# Mutating an antibody Fv against a putative pterin-4-alpha-carbinolamine dehydratase

The starting design was an antibody Fv that sat against a largely helical face of a putative bacterial pterin-4-alpha-carbinolamine dehydratase. All structures and binding effects here were predictions from computer-modelled interfaces, not measurements.

Target: MATLSEQRCKPCREGGASLKGEALKAYAEQLNPDWDVVDEHHLRREFRFDDFRQALAFVNRVGELAEQENHHPDIYLGYGRVRIDLWTHKIGGLHENDFVLAAKIDRL

Starting design: VH: EVQLVESGGGLVQPGGSLRLSCAASGFTFKYVYIHWVRQAPGKGLEWVASIYLSSGTTYYADSVKGRFTISADTSKNTAYLQMNSLRAEDTAVYYCARAYSYLPLDYWGQGTLVTVSS VL: DIQMTQSPSSLSASVGDRVTITCRASQSITNALAWYQQKPGKAPKLLIYSADILASGVPSRFSGSRSGTDFTLTISSLQPEDFATYYCQQDFMIPLTFGQGTKVEIK

Computed backbone of the complex, before any changes:
């Protein structure tokens, strides 16, 4: 069975149920522990860098990955800092795609 | 001047253990990766393990996962590679190298030879 | 995992020749590609990073370029000290991966 980072994001049906409870927990345990699960609604992680140039380079790598997977996080860039928020708007919460992309971001 | 000096290589039997050290100087030992990269005799370069010094986050190649542990002691400016359950295919020169986030391996040590044979 | 396919595996050339080494990534890696030179018995030395930026102290006869997932290292006029093995390496995503290397021999 492929690990999360080896999988691909898949089309998501509008109005489907979001991940909650034990299913959500099982996915979250496969991620870097610095990812927060917020209100069983979205994933959040902050990344720190020496300067703006390095932070911007990371943003561009996340952007490329998001385009490859056709699944896009919210990205907040500041001096030496990047915050990534992930959820699936079609279902108003967490989908396995959010965990797939987060696991790939862990490898950048 | 930036320097990385590996030590701890030697001859070991299959199933044995070794601990490699990478002593660093000339830079702030904090917001950088330390990578271990190995090269079997006459072969190419293979990434082995990484640690980001600020967070302590570690990464391993599938070929060594569960057997090798990368660590660092920031008070000594030294990174380590603990190698357990060694196999003949682990025979290589082991290099440590530095990289800033999302940048290449800009400084390398001289390497230390690990030989795994009966 | 991102595979780096490097070619040729070896080549022979004369001093003064233009030498070109290529590397193809199995997926997009942006410009996150480095080139290293390794002489026998020595550690690799960084030549090029971000696909086309020369590392400090590297002679201007070395250059790098990118077209999509294809990357090229060029030595415009080969010198005797350029006898070495050259490796490409992607630093886009872990696991970090290297091309298999290109041995450059002087005729």

Numbering runs sequentially along each chain. Heavy-chain Y102, in CDR-H3, lay against target F49, F58, R61 and L108. In CDR-L3, light-chain D91 formed a salt bridge with target R61, while light-chain F92 covered target R61, E64 and L108, and light-chain M93 and I94 met the target's C-terminal end. CDR-L1 reached target E64 and Q68.

Each step was compared with the best design so far, called the parent sequence.

## Step 1: Heavy-chain Y102D

Y102D ranked far lower than the starting design. The tyrosine had rested against target F49, F58, R61 and L108, with a backbone hydrogen bond to R61. The variant could not be placed reliably, so its contacts were unknown. A short, charged aspartate was probably a poor substitute for a ring in this mostly hydrophobic patch.

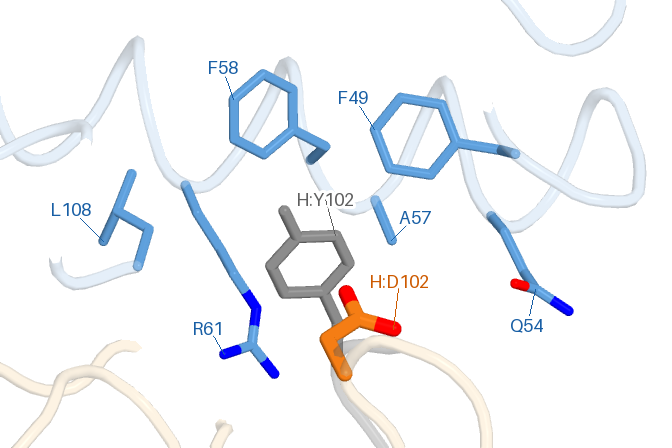
Heavy-chain Y102D laid onto the earlier pose near target F49, F58, R61 and L108, with the old side chain gray, the new one orange and target residues blue. Here and below, any dashes link polar atoms that lie close in one sampled model; the text counts only contacts that most of the models share.

## Step 2: Light-chain T30I

T30I was predicted to bind better and became part of the parent sequence. Both side chains at this CDR-L1 position leaned on target E64. New contacts appeared in the heavy chain: Y31 met target F49, Y100 met target Q54, and Y52 hydrogen-bonded to the backbone of target R48. The larger, nonpolar isoleucine may have fitted the glutamate's methylene groups better and subtly reseated the Fv.

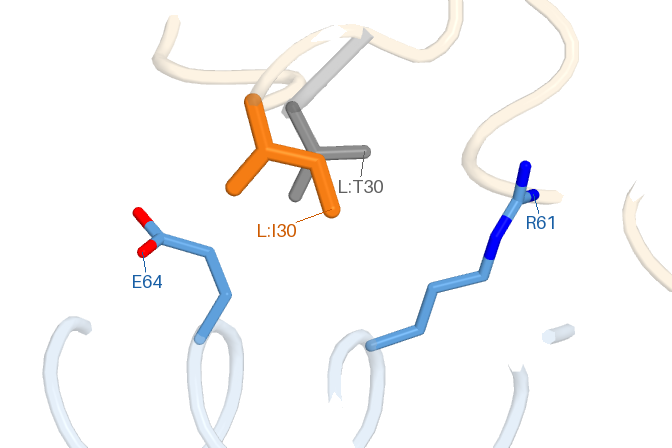
Light-chain T30I beside target R61 and E64.

## Step 3: Heavy-chain Y31R and Y52F

Together, Y31R and Y52F left the ranking about unchanged, and neither was kept. In CDR-H1, arginine replaced the tyrosine's contacts with target R48, F49 and D50 with a salt bridge to D50. In CDR-H2, phenylalanine lacked the hydroxyl for bonding to the backbone of target R48. Gains and losses may have cancelled, or these contacts may have mattered little.

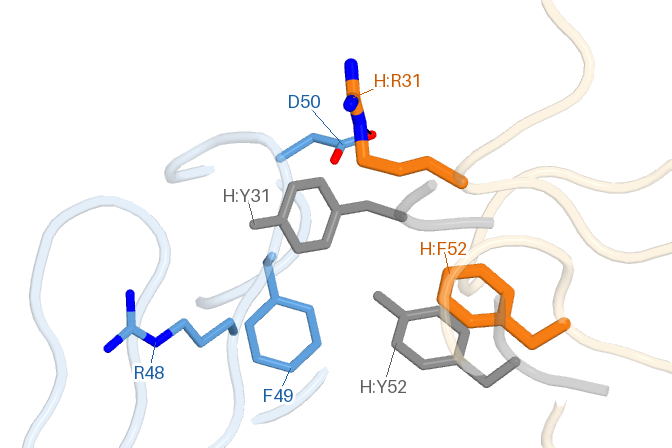
Heavy-chain Y31R and Y52F with target R48, F49 and D50.

## Step 4: Light-chain S28A

S28A ranked level with the parent sequence, so serine stayed. Alanine gave up this CDR-L1 residue's hydrogen bond to target E64 but kept its backbone bond to target Q68. The hydroxyl seemed dispensable, perhaps because water could satisfy the glutamate equally well.

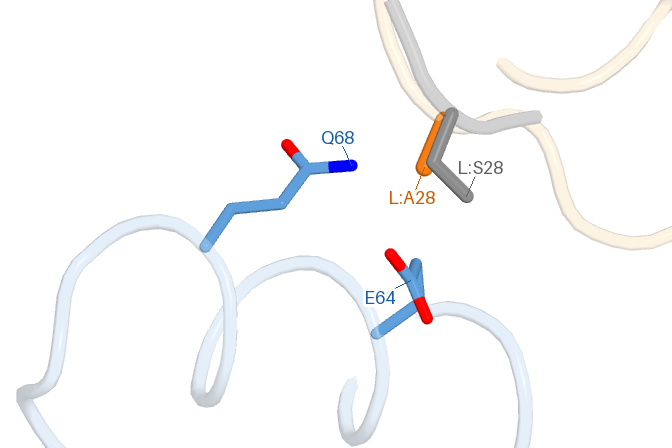
Light-chain S28A near target E64 and Q68.

## Step 5: Heavy-chain Y100W

Predicted binding hardly moved with Y100W, which was set aside. Both residues at this CDR-H3 position lay against target Q54. The larger ring found no additional partner, which may explain why it added nothing.

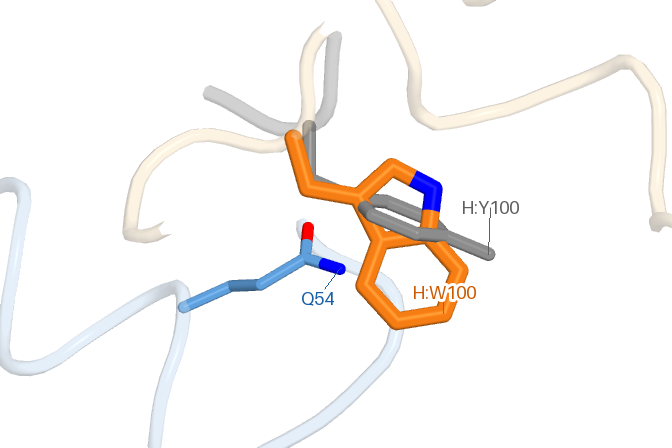
Heavy-chain Y100W next to target Q54.

## Step 6: Light-chain I94P

I94P ranked worse and was dropped. Isoleucine had joined CDR-L3 to target R107 through a backbone-to-backbone hydrogen bond, whereas proline only grazed that residue. Proline has no amide hydrogen and restricts loop shape, either of which could have broken the pairing. Heavy-chain Y52 and Y59 also lost hydrogen bonds to the target backbone.

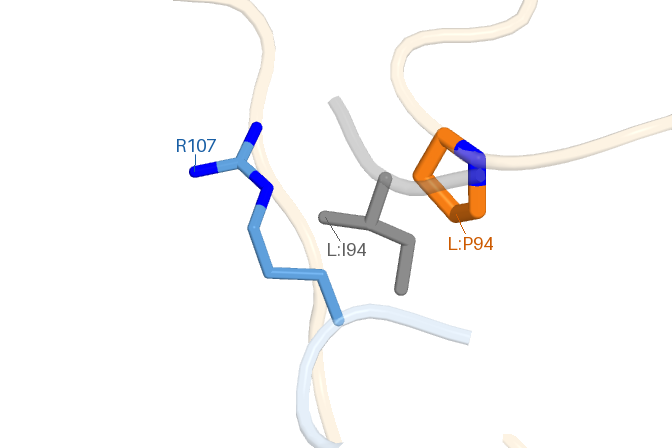
Light-chain I94P with target R107.

## Step 7: Heavy-chain Y31F

Y31F ranked about the same as the parent sequence and was not carried forward. Phenylalanine still touched target F49 and D50 but no longer reached R48, and heavy-chain Y100 lost contact with target Q54. The tyrosine's hydroxyl appeared to contribute little.

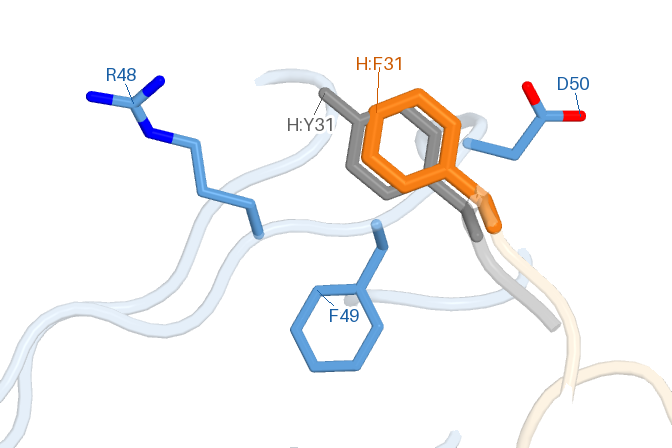
Heavy-chain Y31F alongside target R48, F49 and D50.

## Step 8: Light-chain M93L

With M93L, the Fv was predicted to bind worse, so methionine remained. Leucine kept this CDR-L3 position's contacts with target R107 and L108 and added target L65. Next door, light-chain F92 gained target L65 but lost L108. The branched leucine may have nudged that ring from a position that flexible methionine allowed.

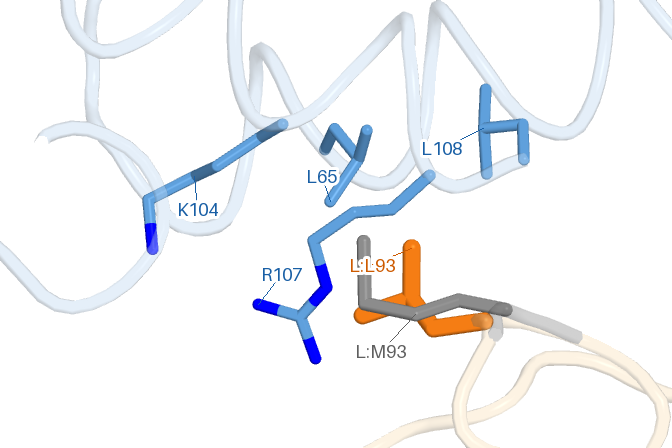
Light-chain M93L among target L65, K104, R107 and L108.

## Step 9: Heavy-chain S101P

S101P made no clear difference to the ranking and was left out. Serine in CDR-H3 had touched target F49, while proline touched target Q54. Heavy-chain Y31, Y52 and Y100 lost contacts, and light-chain F92 gained target L65. The interface apparently tolerated this rearrangement without benefiting.

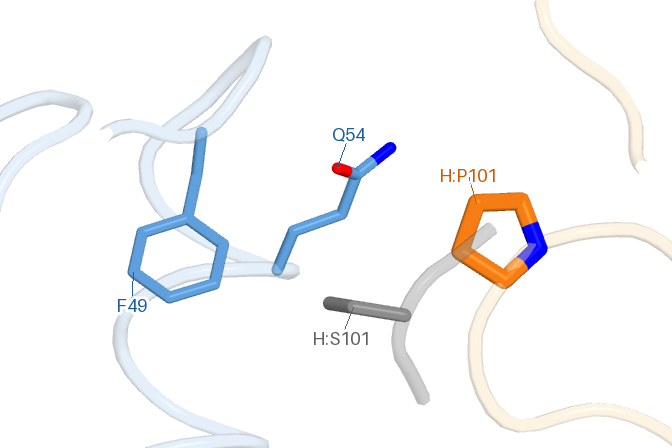
Heavy-chain S101P with target F49 and Q54.

## Step 10: Heavy-chain Y100M

Y100M was predicted to bind about as well as the parent sequence, which kept its tyrosine. Methionine only brushed target Q54, where the ring had made steady contact. Taken with Y100W, this suggested that little depended on that contact.

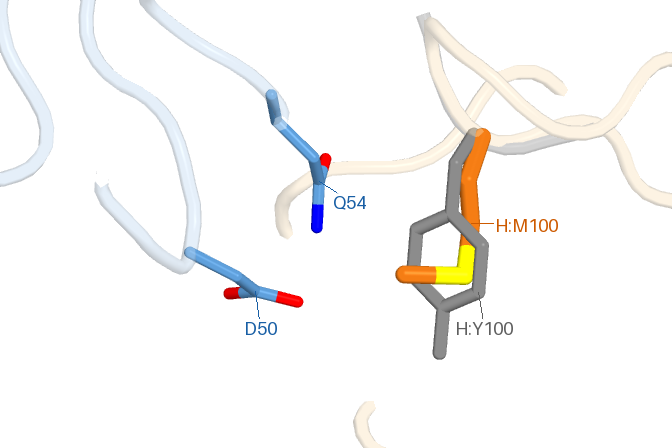
Heavy-chain Y100M near target D50 and Q54.

## Step 11: Heavy-chain Y52F

On its own, Y52F ranked much like the parent sequence and was not adopted. The hydrogen bond to the backbone of target R48 gave way to a faint touch. As in step 3, that bond seemed expendable.

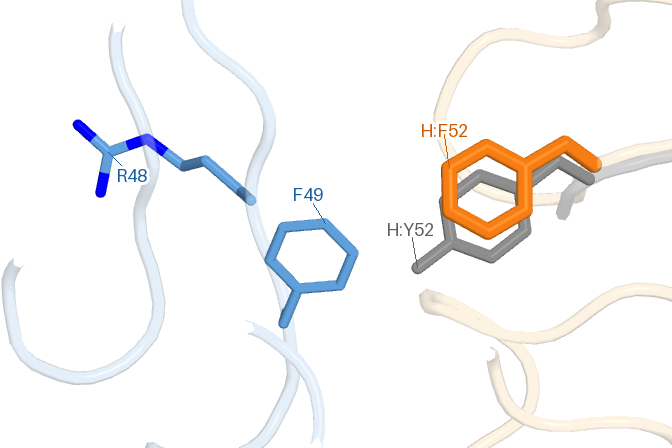
Heavy-chain Y52F beside target R48 and F49.

## Step 12: Heavy-chain P104A

P104A ranked higher and joined light-chain T30I in the parent sequence. Neither proline nor alanine made lasting contact with the target. Nearby in CDR-H3, however, Y100 gained packing and a hydrogen bond with target D50, and S101 reached target Q54. The benefit was probably indirect, with removal of the proline ring letting the loop settle differently.

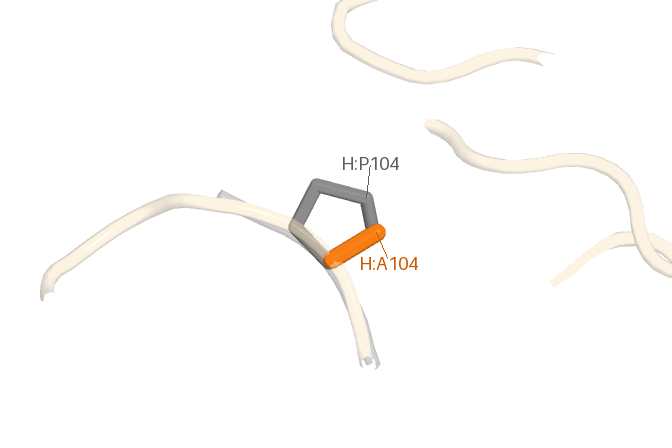
Close-up of heavy-chain P104A, with no target residue near enough to be drawn.

## Step 13: Heavy-chain Y31K

Y31K ranked lower than the new parent sequence and was discarded. Tyrosine had spanned target R48, F49 and D50, but lysine scarcely reached D50. Hydrogen bonds from heavy-chain Y33, Y52 and T57 to the target also disappeared. Lysine may have cost packing without supplying the salt bridge that arginine made, although arginine was tested with a second mutation in an earlier parent sequence.

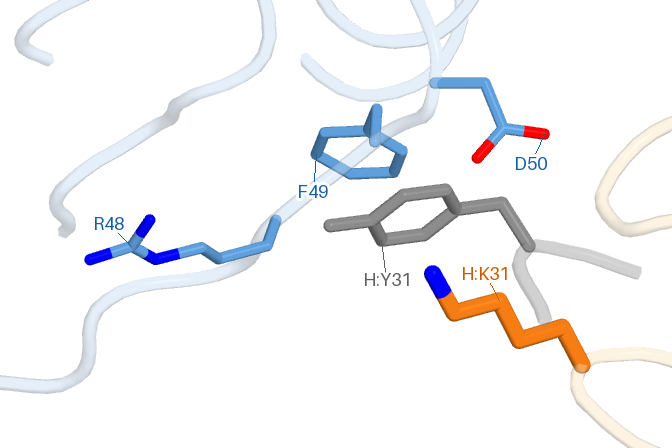
Heavy-chain Y31K with target R48, F49 and D50.

## Step 14: Heavy-chain S54K

Predicted binding was worse with S54K, and serine was retained. Neither residue at this CDR-H2 position engaged the target consistently. Heavy-chain Y33 lost its hydrogen bond to the backbone of target L108, as did heavy-chain T57 with target N32. The long, charged side chain may have disturbed its neighbours, but no direct contact explained the result.

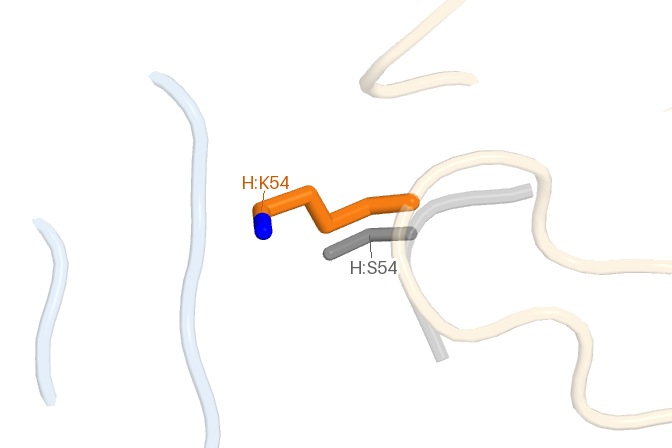
Close-up of heavy-chain S54K, with no target residue within drawing distance.

## Step 15: Heavy-chain Y33E and Y52K

The pair Y33E and Y52K ranked better, and both were kept. In CDR-H1 and CDR-H2, the tyrosines had hydrogen-bonded to the backbones of target L108 and R48, respectively, while neither replacement held a stable target contact. Heavy-chain Y31 also lost its contacts, whereas light-chain S28 and I94 gained packing against target E64 and R107, respectively. The Fv may have leaned toward its light chain, but the contacts did not clearly explain the gain, and neither mutation could be credited alone.

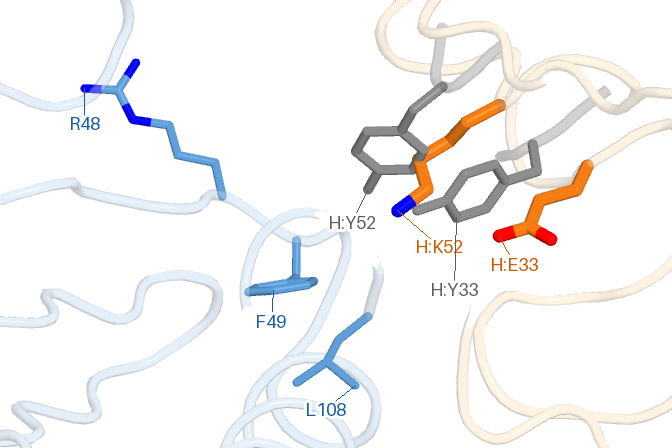
Heavy-chain Y33E and Y52K with target R48, F49 and L108.

## The final design

The best design carried light-chain T30I and heavy-chain Y33E, Y52K and P104A. It ranked far higher than the start, and its interface was predicted with moderate confidence.

Final design: VH: EVQLVESGGGLVQPGGSLRLSCAASGFTFKYVEIHWVRQAPGKGLEWVASIKLSSGTTYYADSVKGRFTISADTSKNTAYLQMNSLRAEDTAVYYCARAYSYLALDYWGQGTLVTVSS VL: DIQMTQSPSSLSASVGDRVTITCRASQSIINALAWYQQKPGKAPKLLIYSADILASGVPSRFSGSRSGTDFTLTISSLQPEDFATYYCQQDFMIPLTFGQGTKVEIK

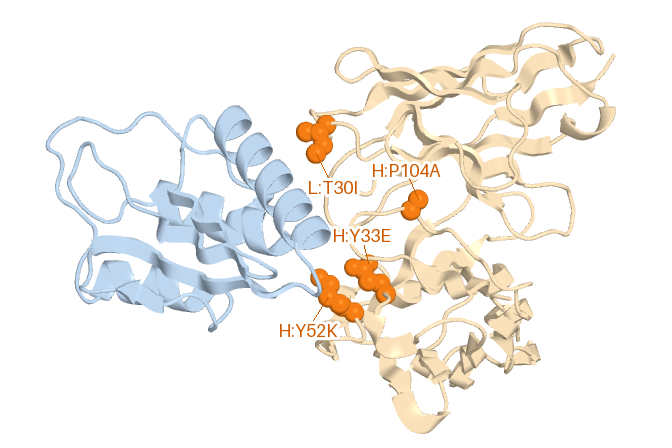
The whole final complex, with the target pale blue, the binder pale orange and side chains that differ from the start as orange spheres.

## What this target wants from a binder

The predictions favored an aromatic side chain at heavy-chain 102, against target F49, F58, R61 and L108, although aspartate was the only alternative tried. In the light chain, they favored flexible methionine at 93, a backbone at 94 able to pair with target R107, and nonpolar isoleucine at 30 beside target E64. Acidic light-chain D91 and aromatic F92 held target R61 in both the starting and final models, but were never mutated.

Away from direct contact, the predictions preferred alanine to proline at heavy-chain 104, and the heavy-chain E33/K52 pair to two tyrosines. Heavy-chain 100 and 101 and light-chain 28 tolerated the substitutions tried.

The changes to avoid were aspartate at heavy-chain 102 above all, along with proline at light-chain 94, leucine at light-chain 93 and lysine at heavy-chain 31 or 54. Overall, predicted binding seemed to depend more on the hydrophobic patch and the fit of CDR-L3 than on peripheral hydroxyl hydrogen bonds.